# Substitutions in a minibinder against a phage tail assembly chaperone

The target was a tail assembly chaperone from unclassified Caudoviricetes.

Target sequence: MLQLRIPAEEGWDSEAETFIDLPEVTLRLEHSLVSLSKWESIWHKHFLGRDDLTPEEILSYIRCMSEEPLTDEVLVRLRSDDFDAITNYIKEQRTGTSITERNPRPGSSQYVTSELIYGWMVGCQIPPQPAETWHLSRLLTLIRVCQIQQDPKPSKMNQSDWIAERNRLNAQRRAARRSNG

Starting binder sequence: QEEEEDSEKGMLERLRKVLARFSKDGDDDGVADEKIERIKRGLEEIKDAILETDETYVREPLSSDSDYSLQQ

The predicted pose of the binder on its target:
Amino acid sequence: MLQLRIPAEEGWDSEAETFIDLPEVTLRLEHSLVSLSKWESIWHKHFLGRDDLTPEEILSYIRCMSEEPLTDEVLVRLRSDDFDAITNYIKEQRTGTSITERNPRPGSSQYVTSELIYGWMVGCQIPPQPAETWHLSRLLTLIRVCQIQQDPKPSKMNQSDWIAERNRLNAQRRAARRSNG
Amino acid sequence: QEEEEDSEKGMLERLRKVLARFSKDGDDDGVADEKIERIKRGLEEIKDAILETDETYVREPLSSDSDYSLQQ
Repeated sequence: MLQLRIPAEEGWDSEAETFIDLPEVTLRLEHSLVSLSKWESIWHKHFLGRDDLTPEEILSYIRCMSEEPLTDEVLVRLRSDDFDAITNYIKEQRTGTSITERNPRPGSSQYVTSELIYGWMVGCQIPPQPAETWHLSRLLTLIRVCQIQQDPKPSKMNQSDWIAERNRLNAQRRAARRSNG
Repeated sequence: QEEEEDSEKGMLERLRKVLARFSKDGDDDGVADEKIERIKRGLEEIKDAILETDETYVREPLSSDSDYSLQQ
């Protein structure tokens, strides 16, 4: 969870023609499946990987991240450091597990939505609470770990399949050497 | 050819009304403009962060043929 402390300050209320106290505000923000799901339910489109987000759509996401209502009065008090903190938090990898793909392949061209992530959680037997509120990088890493452990690709390859794959690779190497020949 | 986007104008107009209400003595339109620009720049940075999200989070891994290693 990202906490932003917006210090109290004195403001001038031009309608009342008086100074007012603008109170200290603590925002609690999370980049989670819940925030993603809220945003996609408002805008009816995928959020992740989108290059055409408008400023209002991005502001809407910050509001979806917030436990407290993010009003325009609070928004205008955010400083550059506050926006930097949000940016860095979204990019942060909040996991202790690194997954290295040795033979990387392009993934699906289809974008991931919150419903797909919830579906993967069901298939991995991950209860939505508390995981739906985790930083998204933590949740997606757990899903990937579960998928790797449930997919026994190397353990499903029996001896004959392994021998066949090795022979195929050796035949490819021999063919390449003869073509240079 | 200029076409106006009413959604962005609506957001900026709302923020300007809030800034105009709570302006300090001696503030001019330059102060409000600077604060609006700060917000727009901040939102653009967040947009870039969302776009730079790891492709493994954006795209479903298709292949059970991929080799993985787990590290701590």

Every structure here was predicted, and every binding outcome was inferred from those predictions rather than measured.

## The binder's long loop and second helix

Trial 1 introduced E60P and Y68E into the starting design, the first template. Predicted engagement with the target remained about steady. In the binder's loop, Pro60 rested against target Trp120, which Glu60 had only grazed. In its strand, Glu68 gave up the contact that Tyr68 had made with target Ile148, and the binder shifted position. Gain and loss may have cancelled, and neither substitution was kept.

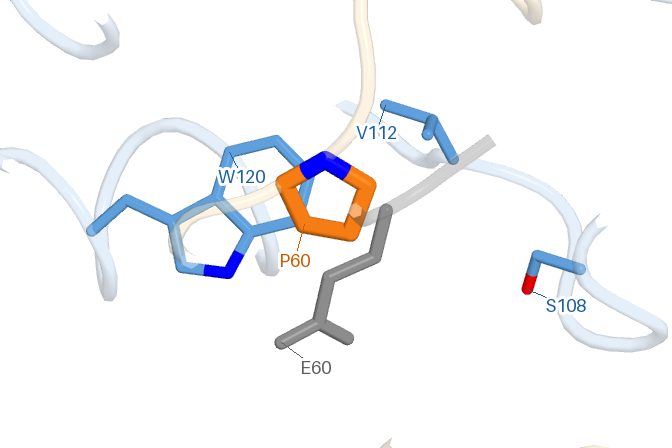
E60P near target Val112 and Trp120, with the old side chain gray, the new one orange and target residues blue. Only one of the repeated predictions is pictured each time, with dashes for its possible hydrogen bonds; only those that persist from model to model count as bonds in the text.

Trial 2 paired V58I with E60Q, and the modelled grip was about as tight as before. Like valine, binder Ile58 lay against target Leu48 and formed a backbone hydrogen bond with target Val112, as might be expected of a similar branched side chain. Binder Gln60 only brushed the target. The template stood.

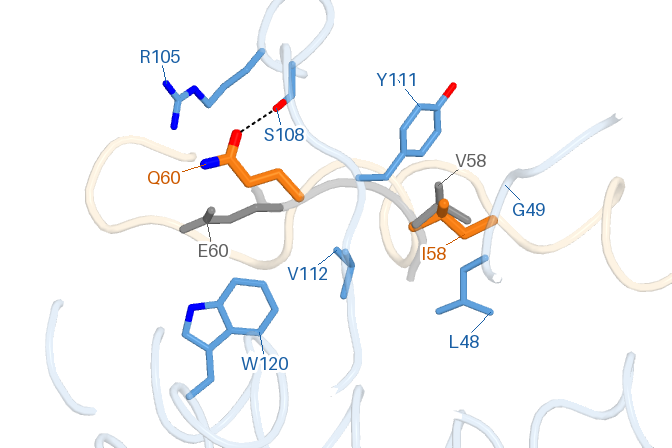
V58I and E60Q with target Leu48, Arg105, Ser108 and Val112.

Trial 3 combined K47V and E60H, and the computed verdict was an impaired binder. In the second helix, Val47 retained contact with target Ile58 and reached target Leu53, while binder Ile50 lost its contact with that leucine. His60 in the loop made only glancing contacts. These exchanges did not clearly explain the decline, and the variant was dropped.

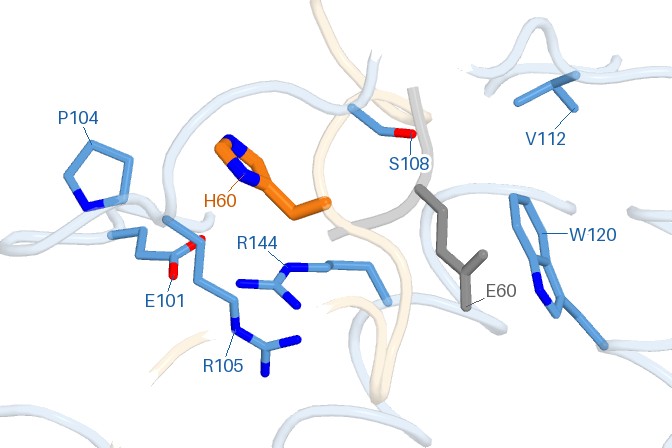
E60H among target Glu101, Pro104, Arg105 and Arg144.

Once E8H, E45R and I50V were in the sequence in trial 4, expected affinity was essentially unchanged. Binder Glu45 had faced another negative charge, target Asp84, and Arg45 turned that pairing into a salt bridge. The smaller Val50 still reached target Phe47 and Leu53, and binder position 8 remained marginal. The better charge match brought no net benefit in this combination, so the template stayed.

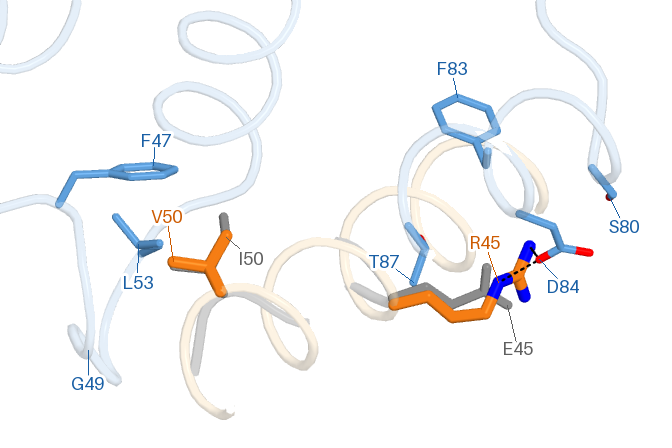
I50V and E45R with target Phe47, Leu53 and Asp84.

## The two helices and the adjoining loop

Trial 5 made M11R, V18H and R38E, and predicted engagement intensified. In the first helix, Met11 had lain against target Pro55, Glu56 and Leu59. Arg11 kept the Leu59 contact and formed a salt bridge with target Asp72, despite lying beside the positive target Arg63. Binder His18 touched the same residues as the valine before it.

In the second helix, Glu38 exchanged arginine's hydrogen bonds to the backbone of target Val76 and Leu78 for bonds to the side chain and backbone of target Ser80. The unaltered binder Glu8 also gained a salt bridge with target Arg63 and contacts with target Trp43 and Ser60. Better charge pairing plausibly helped, although no single substitution could be credited. This variant became the template.

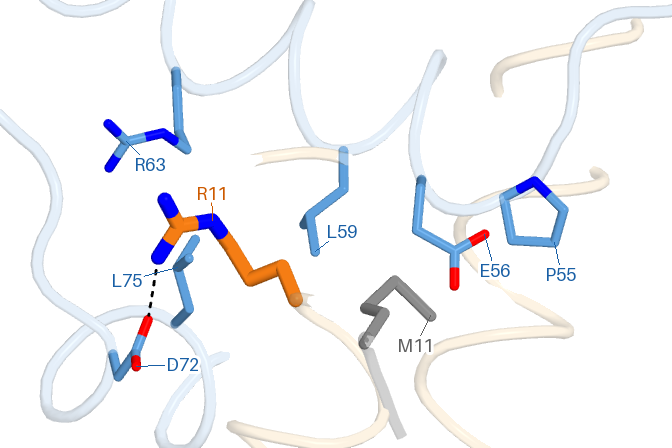
M11R with target Leu59, Arg63 and Asp72.

Trial 6 tested E55Y and Y57F, leaving the modelled grip neither clearly tighter nor looser. Binder position 55 had no lasting target contact with either side chain. Phe57 still lay against target Leu140 but no longer against Arg144, suggesting that the tyrosine hydroxyl contributed little. Neither substitution was carried forward.

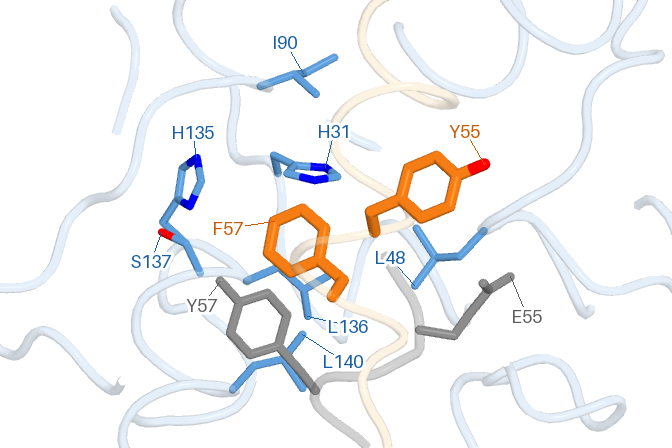
Y57F and E55Y with target Leu136, Ser137 and Leu140, the old binder superimposed on the new pose.

Trial 7 brought together L12V, I39E and D65W, and the prediction was a severely impaired binder. Binder Val12 kept its contact with target Glu56, and Trp65 in the loop gained contacts with target Ile148 and Asp151. Glu39, however, put a charged side chain against target Phe83, where isoleucine had supplied a hydrophobic one. Removing a carboxylate from water is costly, which may explain the decline despite the new contacts. The variant was discarded.

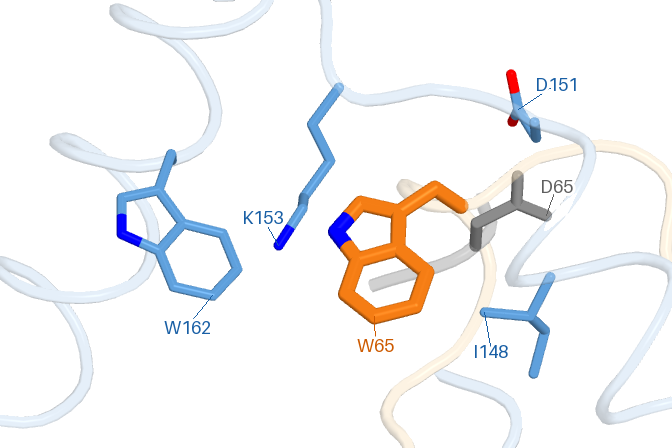
D65W with target Ile148 and Asp151, the old binder overlaid on the new pose.

With R14M, L15M and K35E in place in trial 8, expected affinity was much lower. Binder Leu15 had fitted against target Asp72, Leu75 and Val76, whereas Met15 met Leu59 and Val76, and binder Met14 settled on Asp72. Glu35 traded a hydrogen bond to the backbone of target Leu78 for a salt bridge with target Arg79. Binder Glu8, Lys9 and Leu12 all lost interactions, suggesting that the first helix was less well seated. The template was retained.

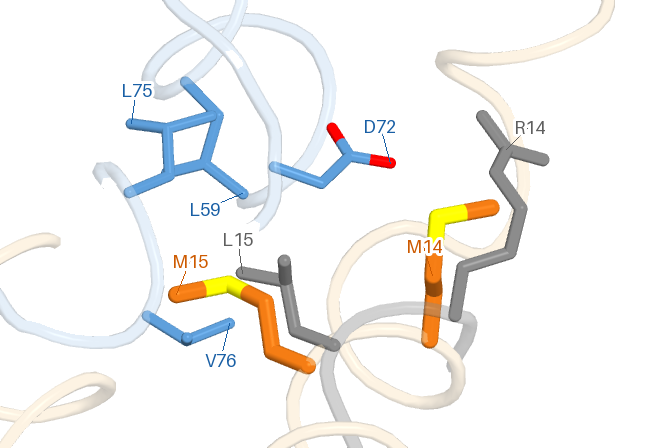
L15M and R14M with target Leu59, Asp72, Leu75 and Val76.

Trial 9 introduced L43G and A49K, and predicted engagement faded sharply. Binder Leu43 had covered target Pro55, Ile58 and Leu59, a hydrophobic patch that glycine could not fill. Glycine also tends to destabilize helices. Lys49 lost alanine's contact with target Ile90 and brought a positive charge close to target Lys91. Either substitution could have done the damage, and both were dropped.

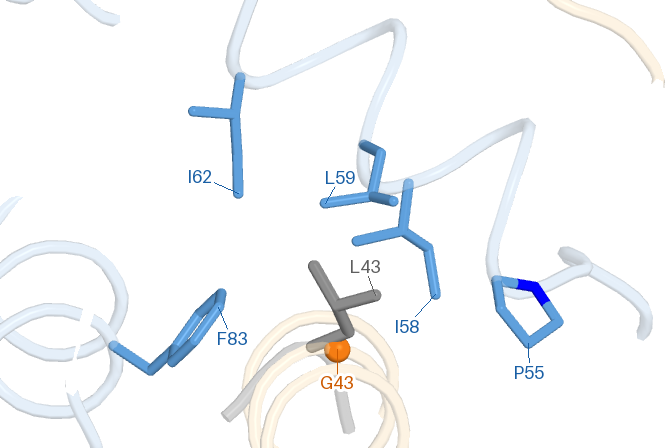
L43G with target Pro55, Ile58, Leu59 and Phe83.

## The edges of the interface and its helical centre

Trial 10 made E5F, S23G and L70I, and the modelled grip stayed much the same. Binder Phe5 lay on target Trp43 as glutamate had, and position 23 still only skimmed target Trp12. In the strand, Ile70 gained a contact with target Ile148, without evident benefit. These peripheral positions appeared tolerant, and the template did not change.

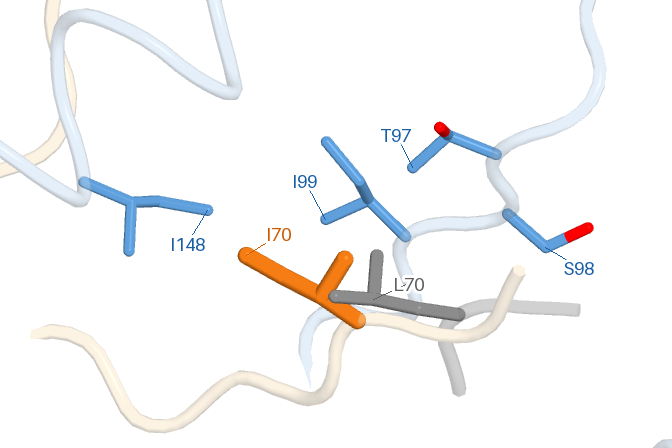
L70I with target Ile99 and Ile148, the old binder superimposed on the new pose.

Trial 11 paired E38G with G42V, and the computed verdict was a weaker binder. Removing the binder's Glu38 side chain erased its hydrogen bonds to target Ser80, and binder Lys35 lost its bond to target Leu78. Val42 gained contact with target Phe83, but this apparently did not compensate. The pair was set aside.

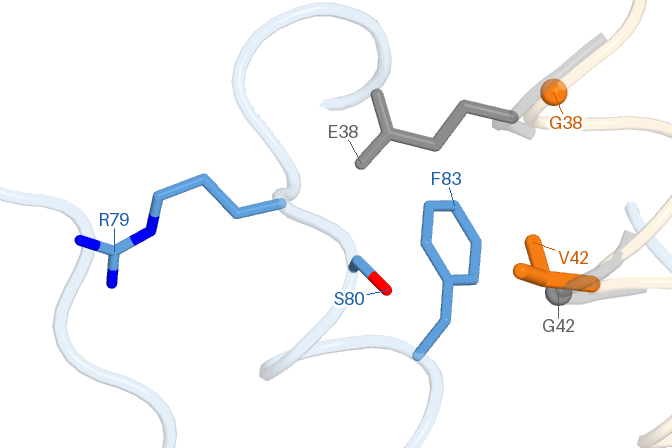
E38G and G42V with target Arg79, Ser80 and Phe83.

Once trial 12 had installed R21V and T53F, expected affinity was about unchanged. Binder Thr53 had scarcely reached target His31, whereas Phe53 nestled among target His31, Leu48, Leu136, Ser137 and Leu140. Meanwhile, Val21 forfeited arginine's salt bridges with target Asp13 and Glu15. A hydrophobic gain on one helix may have offset an electrostatic loss on the other. The template stood.

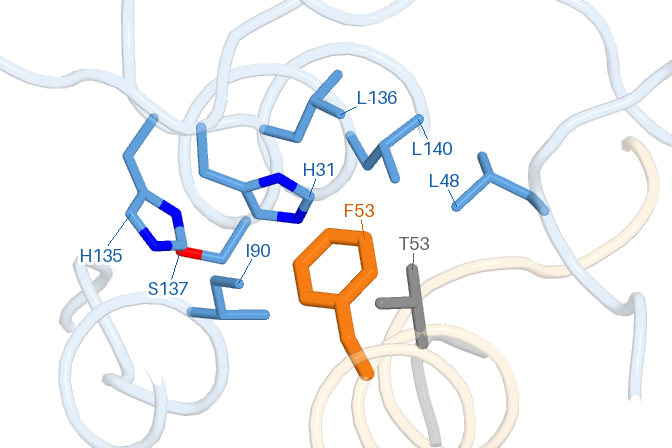
T53F among target His31, Leu48, Leu136, Ser137 and Leu140.

Trial 13 changed the first helix with K9Y, R11Q and L12R, and predicted engagement fell steeply. Binder Gln11 touched target Pro55 but lacked the salt bridge to target Asp72. Tyr9 and Arg12 lost their predecessors' contacts with target Trp43 and Glu56, respectively, and binder Glu8 parted from target Trp43, Ser60 and Arg63. Much of the network that appeared in trial 5 was gone, a plausible cause of the decline. The variant was rejected.

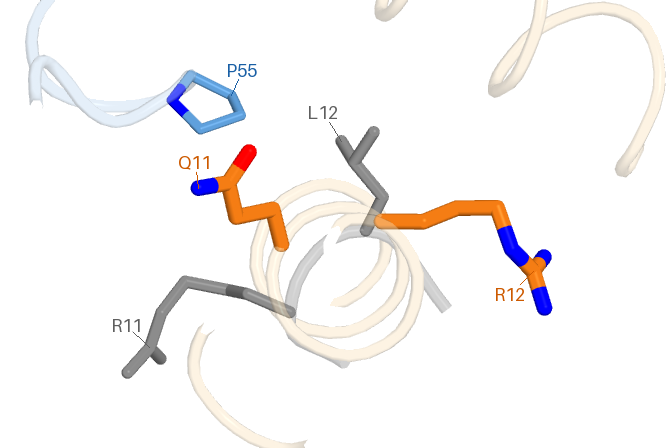
R11Q and L12R with target Pro55, the old binder overlaid on the new pose.

## Charged and hydrophobic positions along the helices

Trial 14 combined E45K, D54K and S69E, and the modelled grip was comparable to the template's. Binder Lys45 replaced a like-charge pairing with a salt bridge to target Asp84. Lys54 reached target Gly49, and Glu69 formed a backbone hydrogen bond with target Thr100. Against these gains, binder Glu38 lost its bond to the side chain of target Ser80. None of the substitutions was kept.

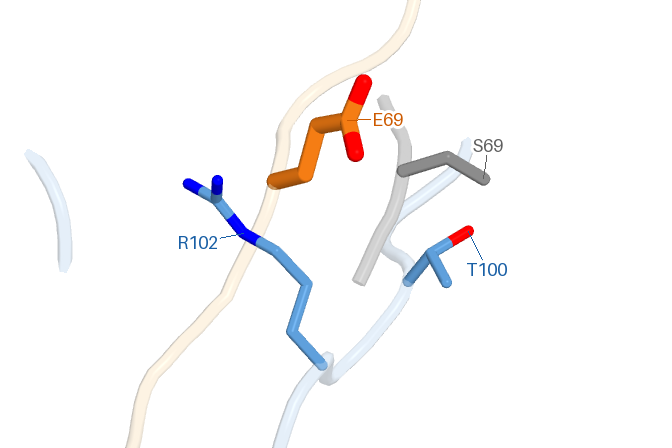
S69E with target Thr100 and Arg102, the old binder superimposed on the new pose.

Trial 15 repeated E45K, now with E55D, and the prediction was an equivalent binder. Binder Asp55 made no stable target contact, so this came close to a test of Lys45 alone. Again the bridge to target Asp84 formed, and again binder Glu38 lost a bond to target Ser80. Together with trials 4 and 14, this suggested that a salt bridge here offered little net gain. The template stayed.

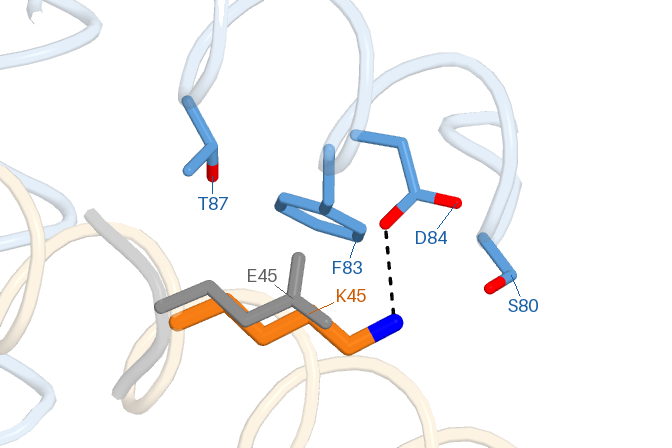
E45K with target Ser80, Phe83, Asp84 and Thr87.

With I39V and K47L in the sequence in trial 16, expected affinity was far lower. Binder Val39 still touched target Phe83, though with a smaller side chain. Leu47 lost lysine's hydrogen bond to the backbone of target Asp51 and reached target Leu53, which binder Ile50 released, as in trial 3. Both positions had figured in earlier setbacks, but neither was tested alone, and the contacts did not fully explain so large a decline. The variant was dropped.

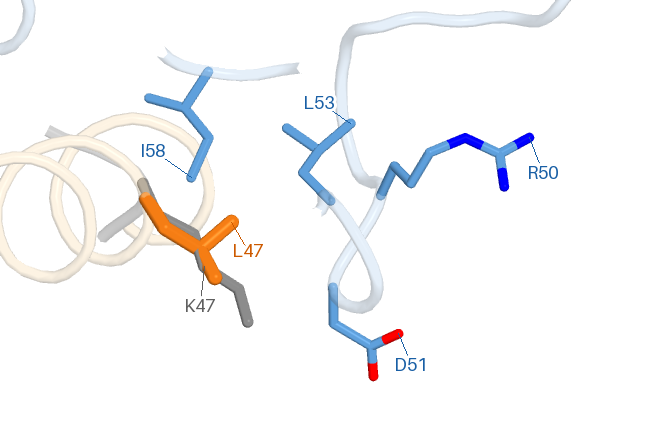
K47L with target Asp51, Leu53 and Ile58.

Trial 17 introduced E8P and H18V, and predicted engagement faded. Binder Pro8 lay against target Ile42 and Trp43 but could not form the salt bridge to target Arg63. Val18, the original residue, kept contact with target Glu73 and Val76 but not Asp72. The missing bridge, proline's poor fit in helices or the reversion could each have contributed. The template was retained.

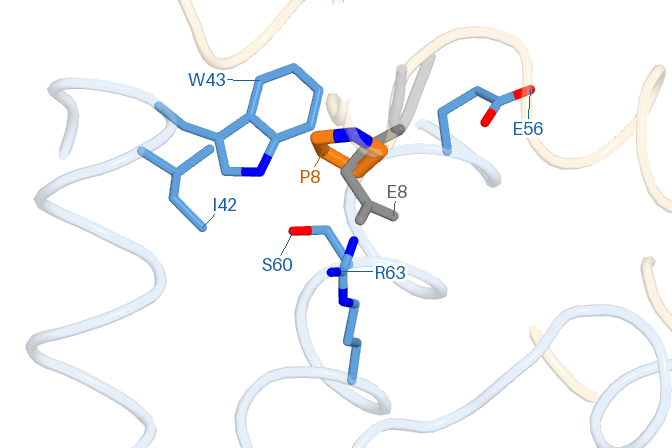
E8P with target Ile42, Trp43, Ser60 and Arg63.

Trial 18 paired T53F with S64P, and the modelled grip was tighter than before. Binder Phe53 again filled the site lined by target His31, Leu48, Leu136, Ser137 and Leu140, this time with binder Arg21 intact. Neighbouring Asp54 gained a hydrogen bond to the backbone of target Gly49. Pro64 only brushed target Arg177, so the aromatic ring was the likelier source of the gain, although proline may have helped by stiffening the loop. Both substitutions were kept.

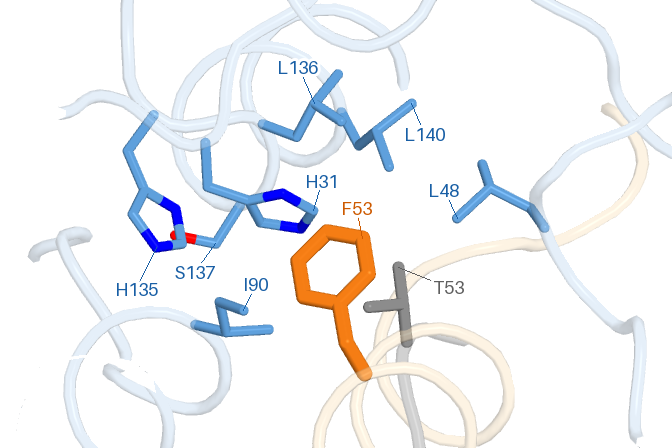
T53F with target His31, Leu48, Leu136 and Leu140.

## The interface as a whole

The best design overall came from trial 18. It carried M11R, V18H, R38E, T53F and S64P, had a confidently modelled interface, and was predicted to bind better than the starting design.

Final binder sequence: QEEEEDSEKGRLERLRKHLARFSKDGDDDGVADEKIEEIKRGLEEIKDAILEFDETYVREPLSPDSDYSLQQ

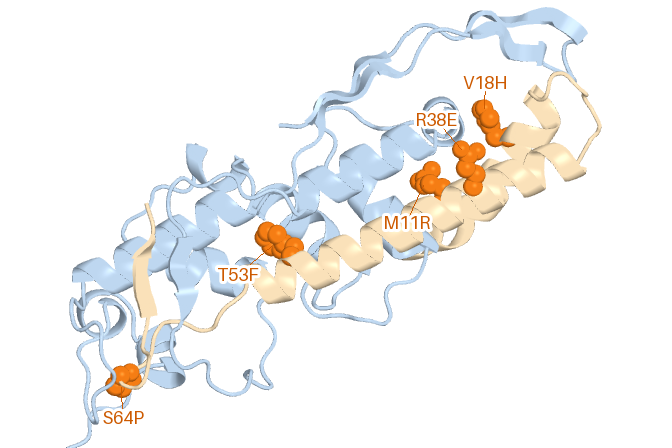
The final complex, with the target pale blue, the binder pale orange and side chains that differ from the start as orange spheres.

On the binder's first helix, the predictions favored side chains that complemented the target's charges: Glu8 for target Arg63, Arg11 for target Asp72, and probably Arg21 for target Asp13 and Glu15. Between these polar anchors, binder Leu15 supplied a hydrophobic surface for target Leu75 and Val76.

On the second helix, they favored hydrophobic Ile39 against target Phe83, Leu43 against the patch around target Ile58, and an aromatic ring at position 53 among target Leu48, Leu136 and Leu140. Binder Glu38 and Lys47 provided hydrogen bonds to target Ser80 and Asp51, respectively, and the small Ala49 fitted beside target Ile90 and Lys91. Reversing the charge at binder position 45 or changing side chains in the strand brought no evident advantage.

Because substitutions were tested in groups, these preferences remained inferences. The predictions argued against charging or shrinking the hydrophobic residues at binder positions 39 and 43, replacing Lys47 with a nonpolar side chain, putting glycine or proline at helical contact positions, and disturbing the salt bridges of Glu8 and Arg11.